Target, ferrous iron transport protein A from Bacillota: MTLDQAQRGQVLQIRDIKEQRMRVQALRFGLTPGCTIQCVETLPAGPVIVRRNRQELALGRGLARLVVVEPAAAEDSGRS

Starting nanobody, numbered sequentially along the chain: QVQLVESGGGSVQAGGSLRLSCAASGSTLSSYSVGWFRQAPGKEREGVAALLGDGGSTYYANSVKGRFTVSLDNAKNTVYLQMNSLKPEDTALYYCAAVRGGIASLSNTGLYDYWGQGTQVTVSA

The two are predicted to dock like this:
Amino acid sequence: MTLDQAQRGQVLQIRDIKEQRMRVQALRFGLTPGCTIQCVETLPAGPVIVRRNRQELALGRGLARLVVVEPAAAEDSGRS
Amino acid sequence: QVQLVESGGGSVQAGGSLRLSCAASGSTLSSYSVGWFRQAPGKEREGVAALLGDGGSTYYANSVKGRFTVSLDNAKNTVYLQMNSLKPEDTALYYCAAVRGGIASLSNTGLYDYWGQGTQVTVSA
């Protein structure tokens, strides 16, 4: 799947980043194939917001379609 | 190479409005994400709003949602920050910044390759 198809709260592993300029920029935040990110927010007409290492990035939907991801693990906030 | 020049700053009373401009030369802003940042004296620089280059979507800090609007005028190669319902807490030096592509951050200034010199906004009580 691609990152633009993610749902809020999903924990995802990056498989590939198809755009080289984005791949270079993403390295500055530790976003490479194999890393795990959390989808924080997906707005229908807005960016996809992701978090890794307490850093949030906003990705435009066009670029989010270039980030290939897989579900890493189901996140369950029900610890209580 | 992209050169960014901010303008439109000034003094205004609380509740007032200002529109900041970020005019670019050297490349078209439509392929860039543009972020607006501000820094008050003695505080860290913080992001307030961004316009993403891929698709033109916008993203706002919670402190300015509903009050600030970012937009792009392609014909003038200029990004605007419309600031309404201004508060004294909005007093700061405002910067625009740009990076190629459709990625932005309001928390990481290291993402951006180009910065303007800043324009002062002062909001009096």
């Amino acid at each position: 799947m691609t990152l633009d198809q993610a749902q809020r709260g999903q924990v995802l592993q990056i498989r590939d980043i198809k755009e080289q300029r984005m791949r270079v920029q993403a390295l500055r935040f530790g976003l490479t194939p194999g890393c795990t990110i959390q989808c924080v927010e997906t707005l229908p007409a807005g960016p996809v917001i992701v978090r890794r290492n307490r850093q949030e990035l906003a990705l435009g939907r066009g670029l989010a379609r270039l980030v290939v991801v897989e579900p890493a693990a189901a996140e369950d906030s029900g610890r209580s | 190479q992209v050169q960014l020049v901010e303008s439109g700053g000034g003094s205004v009373q609380a509740g007032g409005s200002l529109r900041l401009s970020c005019a670019a030369s050297g490349s078209t802003l439509s392929s860039y994400s543009v972020g607006w940042f501000r820094q008050a004296p003695g505080k860290e620089r913080e992001g307030v709003a961004a316009l993403l280059g891929d698709g033109g979507s916008t993203y706002y800090a919670n402190s300015v949602k509903g009050r600030f609007t970012v937009s792009l005028d392609n014909a003038k190669n200029t990004v605007y920050l419309q600031m309404n319902s201004l508060k004294p807490e909005d007093t700061a030096l405002y910067y625009c910044a740009a990076v190629r592509g459709g990625i932005a951050s309001l928390s990481n200034t290291g993402l951006y390759d180009y910065w303007g010199q800043g324009t002062q906004v002062t909001v009096s009580a």

All structures here are computer models, and every effect on binding is predicted from them rather than measured.

## Design 1: G110->L

Summary for G110->L: a neutral change in predicted binding. The binder's G110, in CDR3, only grazes target R28, and leucine makes no lasting contact with the target. The added hydrophobic side chain apparently finds nothing to rest against, and the starting design remains the parent sequence.

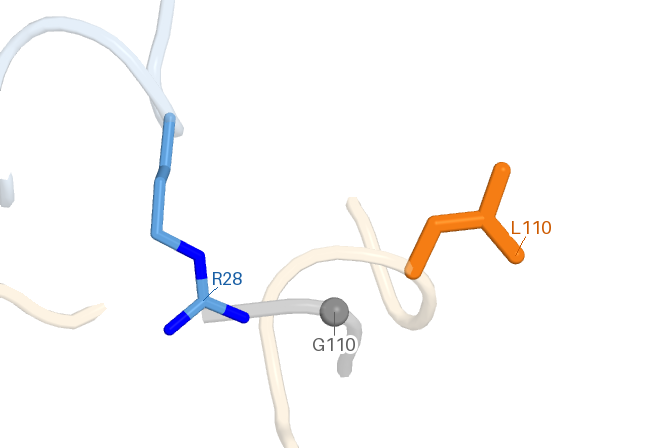
G110->L beside target R28, with the old side chain in gray, the new one in orange and target residues in blue. Dashes in these pictures mark polar contacts in a single prediction; some don't hold up in repeat predictions, and the text doesn't count them.

## Design 2: S105->E

The S105->E variant is predicted to be a weaker binder than the parent sequence. The CDR3 serine hydrogen-bonds to the backbone of target E56, while the glutamate cannot be placed reliably. A longer, negatively charged side chain may be a poor fit so close to an acidic target residue. S105 stays.

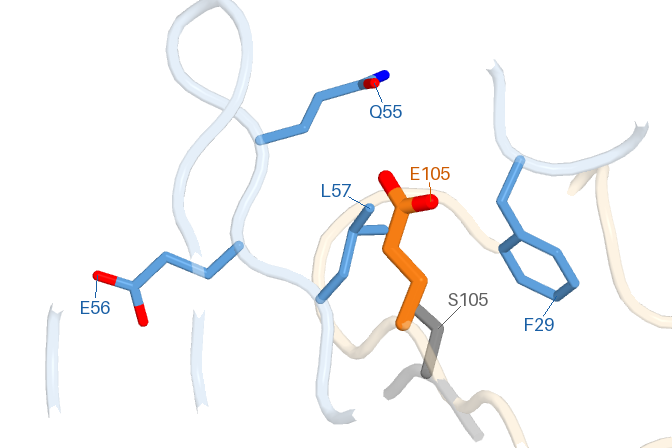
S105->E with target F29, Q55, E56 and L57.

## Design 3: G102->Y

The predicted outcome of G102->Y for engagement of the target is no change. The binder's G102, in CDR3, forms a backbone-to-backbone hydrogen bond with G60 in a target loop. Tyrosine keeps that bond and also lies against target M22 and L63. These extra contacts bring no evident benefit, and the replacement is not kept.

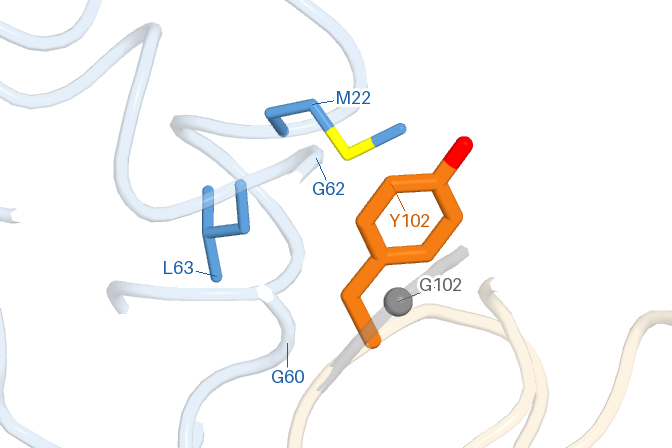
G102->Y with target M22, G60, G62 and L63.

## Design 4: L52->S/S105->L

As a variant of the parent sequence, L52->S/S105->L is expected to be a much weaker binder. In the parent, CDR2 residue L52 rests on A58 and L59 of a target strand, and binder S105 bonds to the target's E56 backbone. Neither new residue has a dependable modelled position. The pair removes both a hydrophobic contact and a hydrogen-bonding hydroxyl, and either loss could be responsible. Both replacements are dropped.

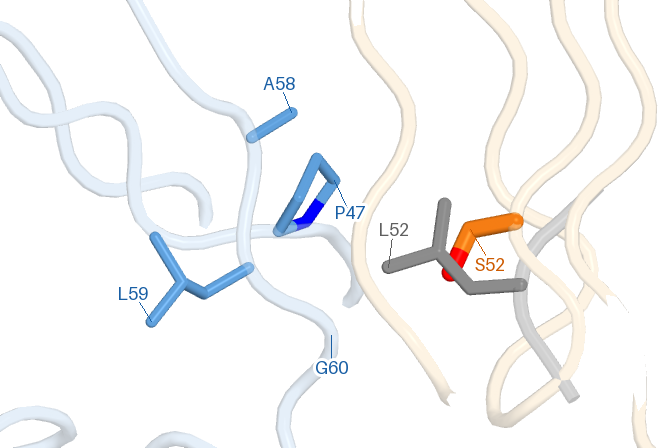
L52->S with target P47, A58, L59 and G60.

## Design 5: G102->F

Checked in silico, G102->F looks like a wash. Like tyrosine, phenylalanine reaches target M22 and L63 while preserving the backbone bond to target G60. Elsewhere, the backbone of binder L111 loses its hydrogen bond to target R28. An aromatic ring seems to be tolerated at 102 but unrewarded, with or without a hydroxyl. The parent sequence is unchanged.

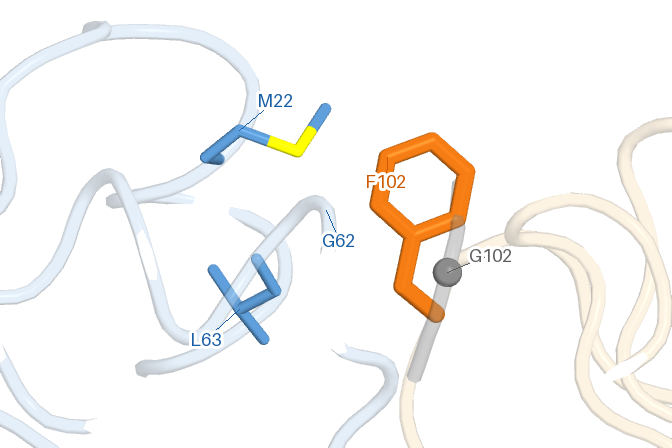
G102->F with target M22, G62 and L63.

## Design 6: L111->V

Summary for L111->V: a predicted improvement. The CDR3 leucine sits against Q25 and F29 on a target helix, and its backbone hydrogen-bonds to target R28. Valine retains the R28 bond and the F29 contact but no longer reaches Q25. The contacts alone do not explain the gain, though a compact side chain may settle more easily beside the helix. This design becomes the parent sequence.

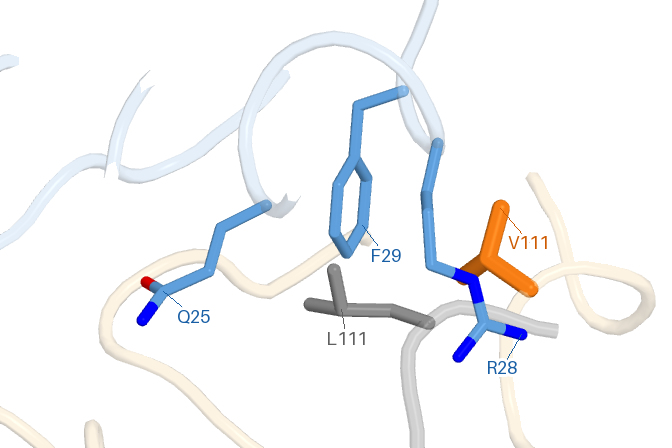
L111->V with target Q25, R28 and F29.

## Design 7: V99->P

The V99->P variant is predicted to bind far more weakly than the parent sequence. Binder V99, near the start of CDR3, only brushes target R28 and F29, and the model gives no reliable placement for proline. Since so little direct contact is at stake, the likelier cause is loop shape: proline restricts the backbone and removes an amide hydrogen. V99 is retained.

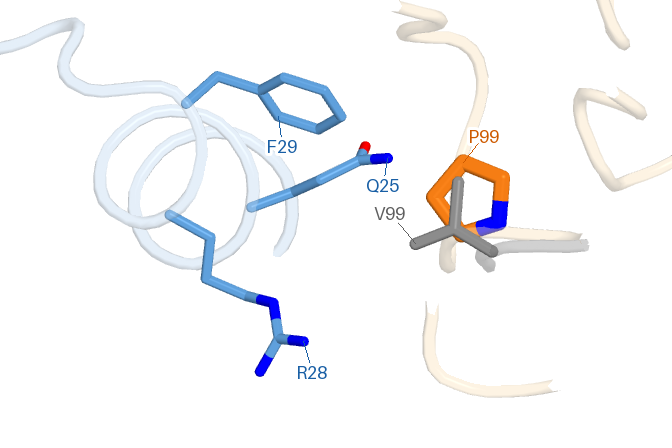
V99->P with target Q25, R28 and F29.

## Design 8: G102->A

The computed outcome of G102->A for engagement of the target is an improvement. In the current parent, the backbone of binder G102 hydrogen-bonds to target Q25 and to the target's G60 backbone, and alanine keeps both bonds. Neighboring binder I103 gains contact with Q25. In CDR2, D54 loses its bonds to the backbone of target G62 and L63, and S57 leaves target G46.

A methyl group may steady the loop without the bulk that an aromatic ring must accommodate, although the mixed contact changes do not establish this. A102 joins V111 in the parent sequence.

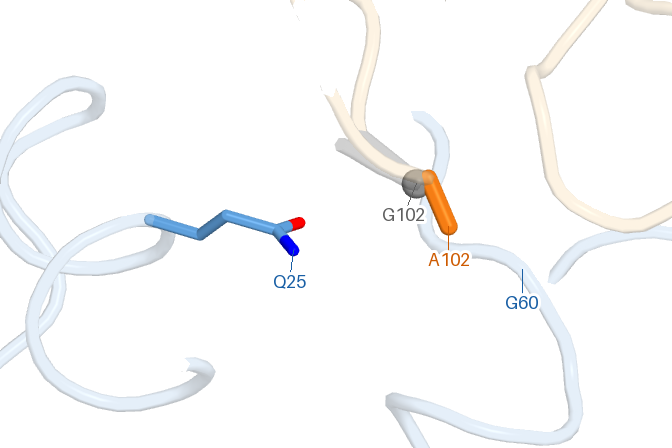
G102->A with target Q25 and G60.

## Design 9: L106->E

As a variant of the parent sequence, L106->E is predicted to be a much weaker binder. The CDR3 leucine has only marginal contact with target E56, but glutamate brings a negative charge close to that acidic residue. Repulsion is a plausible cause of the loss, which a new contact between binder L52 and target P47 does not offset. L106 stays.

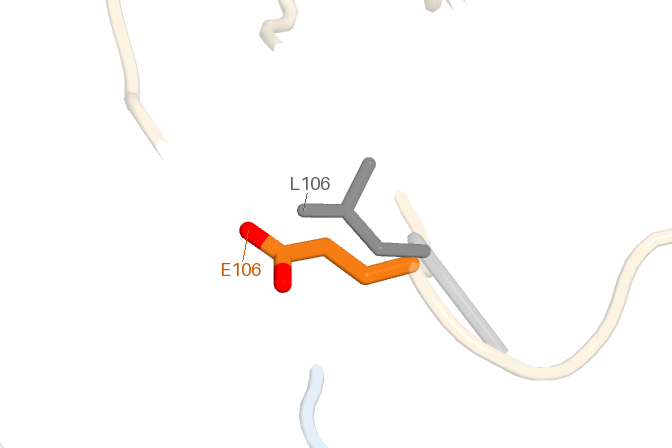
L106->E, with no target residue close enough to be drawn.

## Design 10: I103->V

Checked in silico, I103->V looks like a downgrade. Binder I103, in CDR3, nestles among target Q25, A26, F29, L59 and L63, bridging helix and strand residues. Valine, one carbon smaller, reaches only F29 and L59. This largely hydrophobic patch seems to need the full length of isoleucine, which is kept.

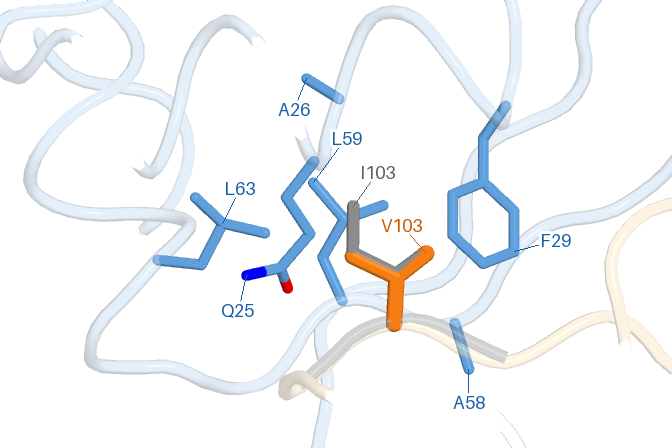
I103->V with target Q25, A26, F29, A58, L59 and L63.

## Design 11: L52->H/A104->N

Summary for L52->H/A104->N: a large predicted setback. Histidine keeps binder L52's contacts with target A58 and L59 and adds target P47 and G60. In CDR3, asparagine preserves A104's backbone bond to the target's A58 backbone. However, the binder shifts on the target, so that its Y59 loses a hydrogen bond to target E56 and its I103 leaves target L59.

Larger, more polar side chains may fit poorly along this strand, but the two replacements' effects cannot be separated. Neither is carried forward.

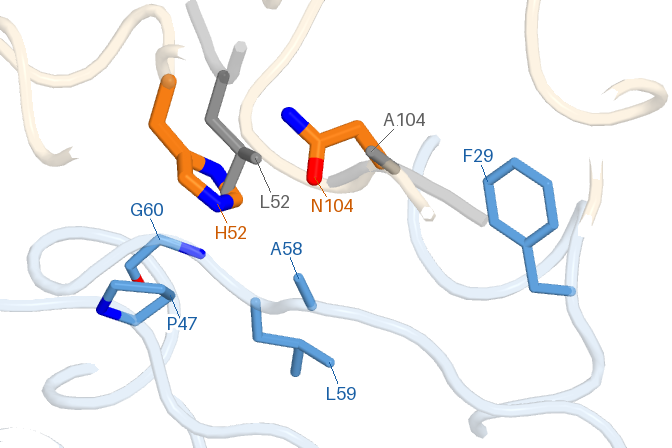
L52->H/A104->N with target F29, P47, A58, L59 and G60.

## Design 12: Y59->G/G101->K

The Y59->G/G101->K variant is expected to be a far weaker binder than the parent sequence. The CDR2 tyrosine covers target I49 and A58 and hydrogen-bonds to target E56, whereas glycine holds no stable contact. In CDR3, G101 only skims target Q25, while lysine hydrogen-bonds to it and lies against target F29.

Other contacts rearrange. Binder L52 trades target L59 for P47, binder S105 meets target L57, and the binder's S107 backbone bonds to target Q55. Binder A102 and I103 both lose their hold on Q25. Removing the tyrosine is a plausible cause of the loss, but the lysine may contribute. Both replacements are discarded.

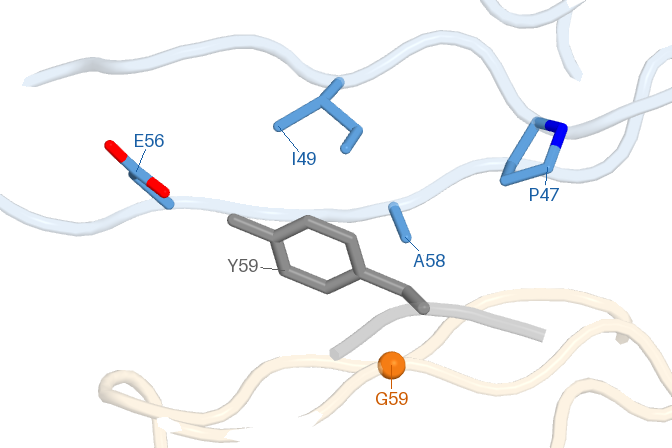
Y59->G with target P47, I49, E56 and A58.

## Design 13: D113->Y

The predicted outcome of D113->Y for engagement of the target is a loss. The CDR3 aspartate forms a salt bridge with target R28. Tyrosine hydrogen-bonds to the arginine and lies against it, but carries no charge. Binder A102 also loses its bond to target Q25, and binder I103 loses target A26 and L59. The charge pair may help hold the rest of the loop in place, and D113 is retained.

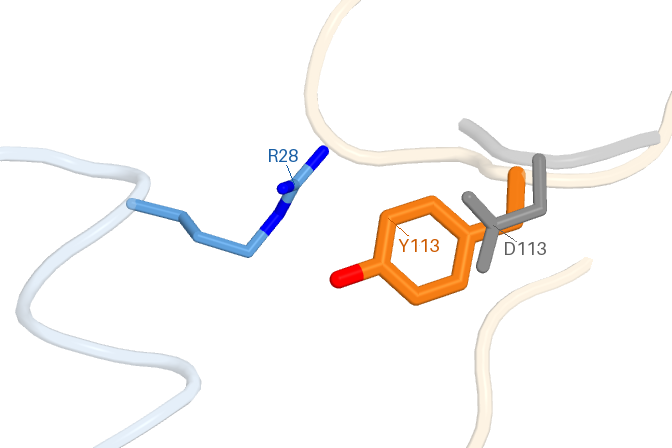
D113->Y with target R28.

## Design 14: V111->P

As a variant of the parent sequence, V111->P is predicted to be an equally effective binder. Proline keeps valine's backbone bond to target R28 and its contact with target F29, and also rests against R28. Unlike binder position 99, this spot accepts proline, consistent with a preference here for compact nonpolar residues. With no gain, V111 stays.

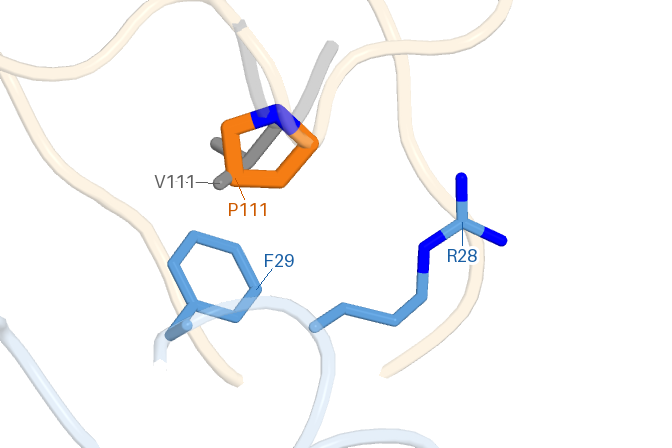
V111->P with target R28 and F29.

## Design 15: S57->A

Checked in silico, S57->A looks about even with the parent sequence. The CDR2 serine touches target P47, and alanine touches both P47 and target G46. Meanwhile, binder D54 loses contact with target G60. The serine hydroxyl appears dispensable, but the replacement offers no advantage and is not adopted.

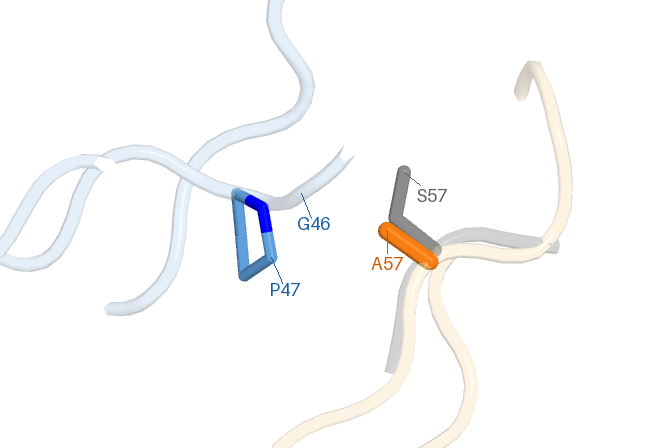
S57->A with target G46 and P47.

## Design 16: Y59->E

Summary for Y59->E: a large setback in predicted binding. The binder gives up the ring that covers target I49 and A58, along with the hydrogen bond to target E56, and gains a like charge near E56. Binder A102 also loses its bond to target Q25. Lost packing and repulsion probably both contribute. Here the tyrosine is replaced alone, which supports its importance, and Y59 is kept.

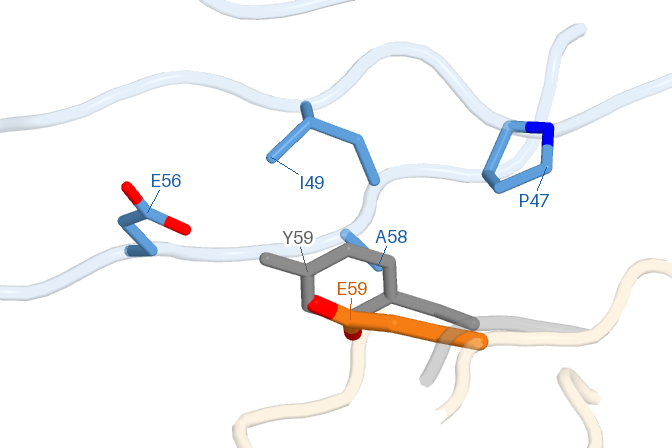
Y59->E with target P47, I49, E56 and A58.

## Design 17: S107->T

The S107->T variant is no different from the parent sequence in predicted binding. The CDR3 serine makes only glancing contact with target Q55 and E56. Threonine hydrogen-bonds to Q55 and to the E56 backbone, and the backbone of binder N108 also bonds to Q55. These new bonds may do little more than replace bonds to water. S107 stays.

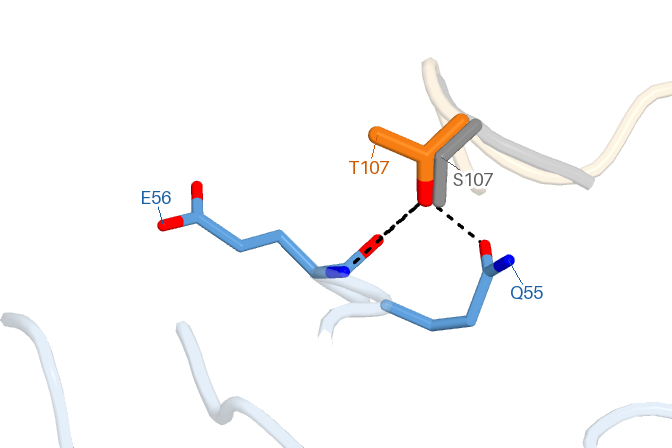
S107->T with target Q55 and E56.

## Design 18: V111->F

The computed outcome of V111->F for engagement of the target is a loss. Phenylalanine keeps the backbone bond to target R28 and lies against both R28 and target F29, much as proline does, but binder I103 loses target L59. The large ring may nudge CDR3 out of place. This fits valine and proline being preferred over the bulkier leucine and phenylalanine, and V111 remains.

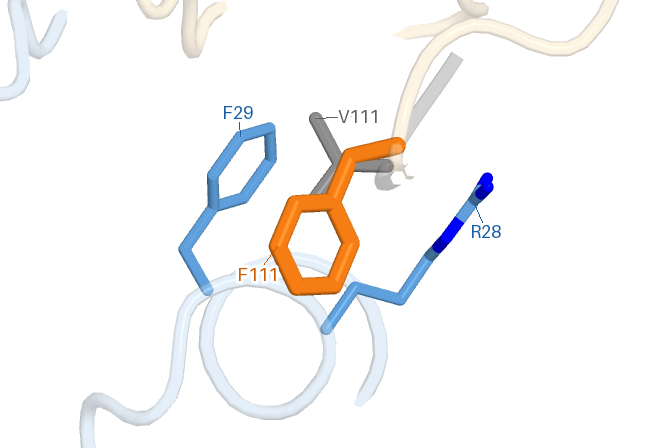
V111->F with target R28 and F29.

## Design 19: L52->I/S57->G

As a variant of the parent sequence, L52->I/S57->G is predicted to be a stronger binder. At binder position 52, leucine contacts target A58 and L59, whereas isoleucine contacts A58 and target P47. Glycine at 57 has only a faint remnant of serine's contact with P47, and binder D54 loses target G60.

Removing the serine side chain may make room for isoleucine beside P47, but neither replacement is tested alone, so the gain belongs to the pair. Both are carried forward.

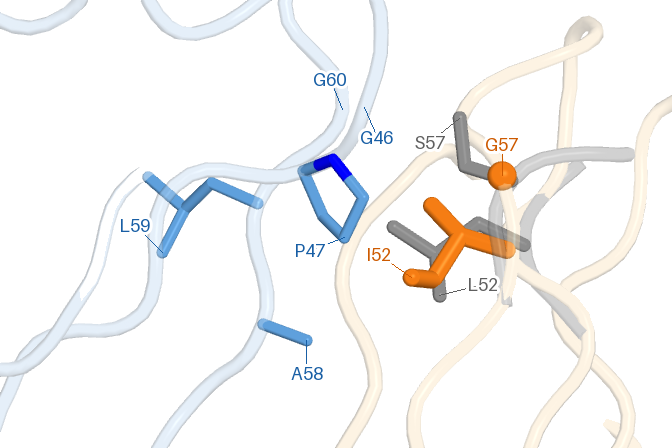
L52->I/S57->G with target G46, P47, A58, L59 and G60.

## What the predictions favor

The best design overall carries L52->I/S57->G/G102->A/L111->V. Its interface is modelled with confidence, and it is predicted to bind much better than the starting nanobody.

Final sequence: QVQLVESGGGSVQAGGSLRLSCAASGSTLSSYSVGWFRQAPGKEREGVAALIGDGGGTYYANSVKGRFTVSLDNAKNTVYLQMNSLKPEDTALYYCAAVRGAIASLSNTGVYDYWGQGTQVTVSA

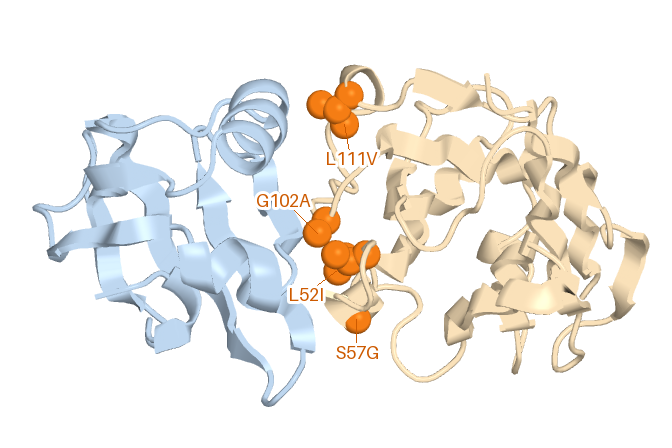
The final complex, with the target in pale blue, the binder in pale orange and side chains that differ from the start as orange spheres.

The predictions favor a CDR3 that fits closely between the target's helical face and its strand. Binder position 103 needs a hydrophobic side chain with the reach of isoleucine, spanning target Q25, A26, F29, L59 and L63. On either side, binder A102 and A104 form backbone bonds to target G60 and A58, and alanine does best among the residues tried at 102. Beside target R28 and F29, the models prefer a compact nonpolar residue at binder position 111 and an aspartate at 113 to pair with the arginine.

In CDR2, they favor tyrosine at 59, which covers target I49 and A58 while bonding to target E56. They also favor isoleucine at 52, against target P47 and A58, in combination with glycine at 57.

The clearest thing to avoid is negative charge near target E56, since glutamate at binder position 59, 105 or 106 lowers predicted binding each time. Proline at 99, a shorter side chain at 103, a bulky one at 111 and loss of the salt bridge from 113 are also disfavored. Extra contacts alone are a poor guide: aromatic rings at 102 and new hydrogen bonds from 107 bring no predicted gain, while the favored replacements are all modest changes in shape.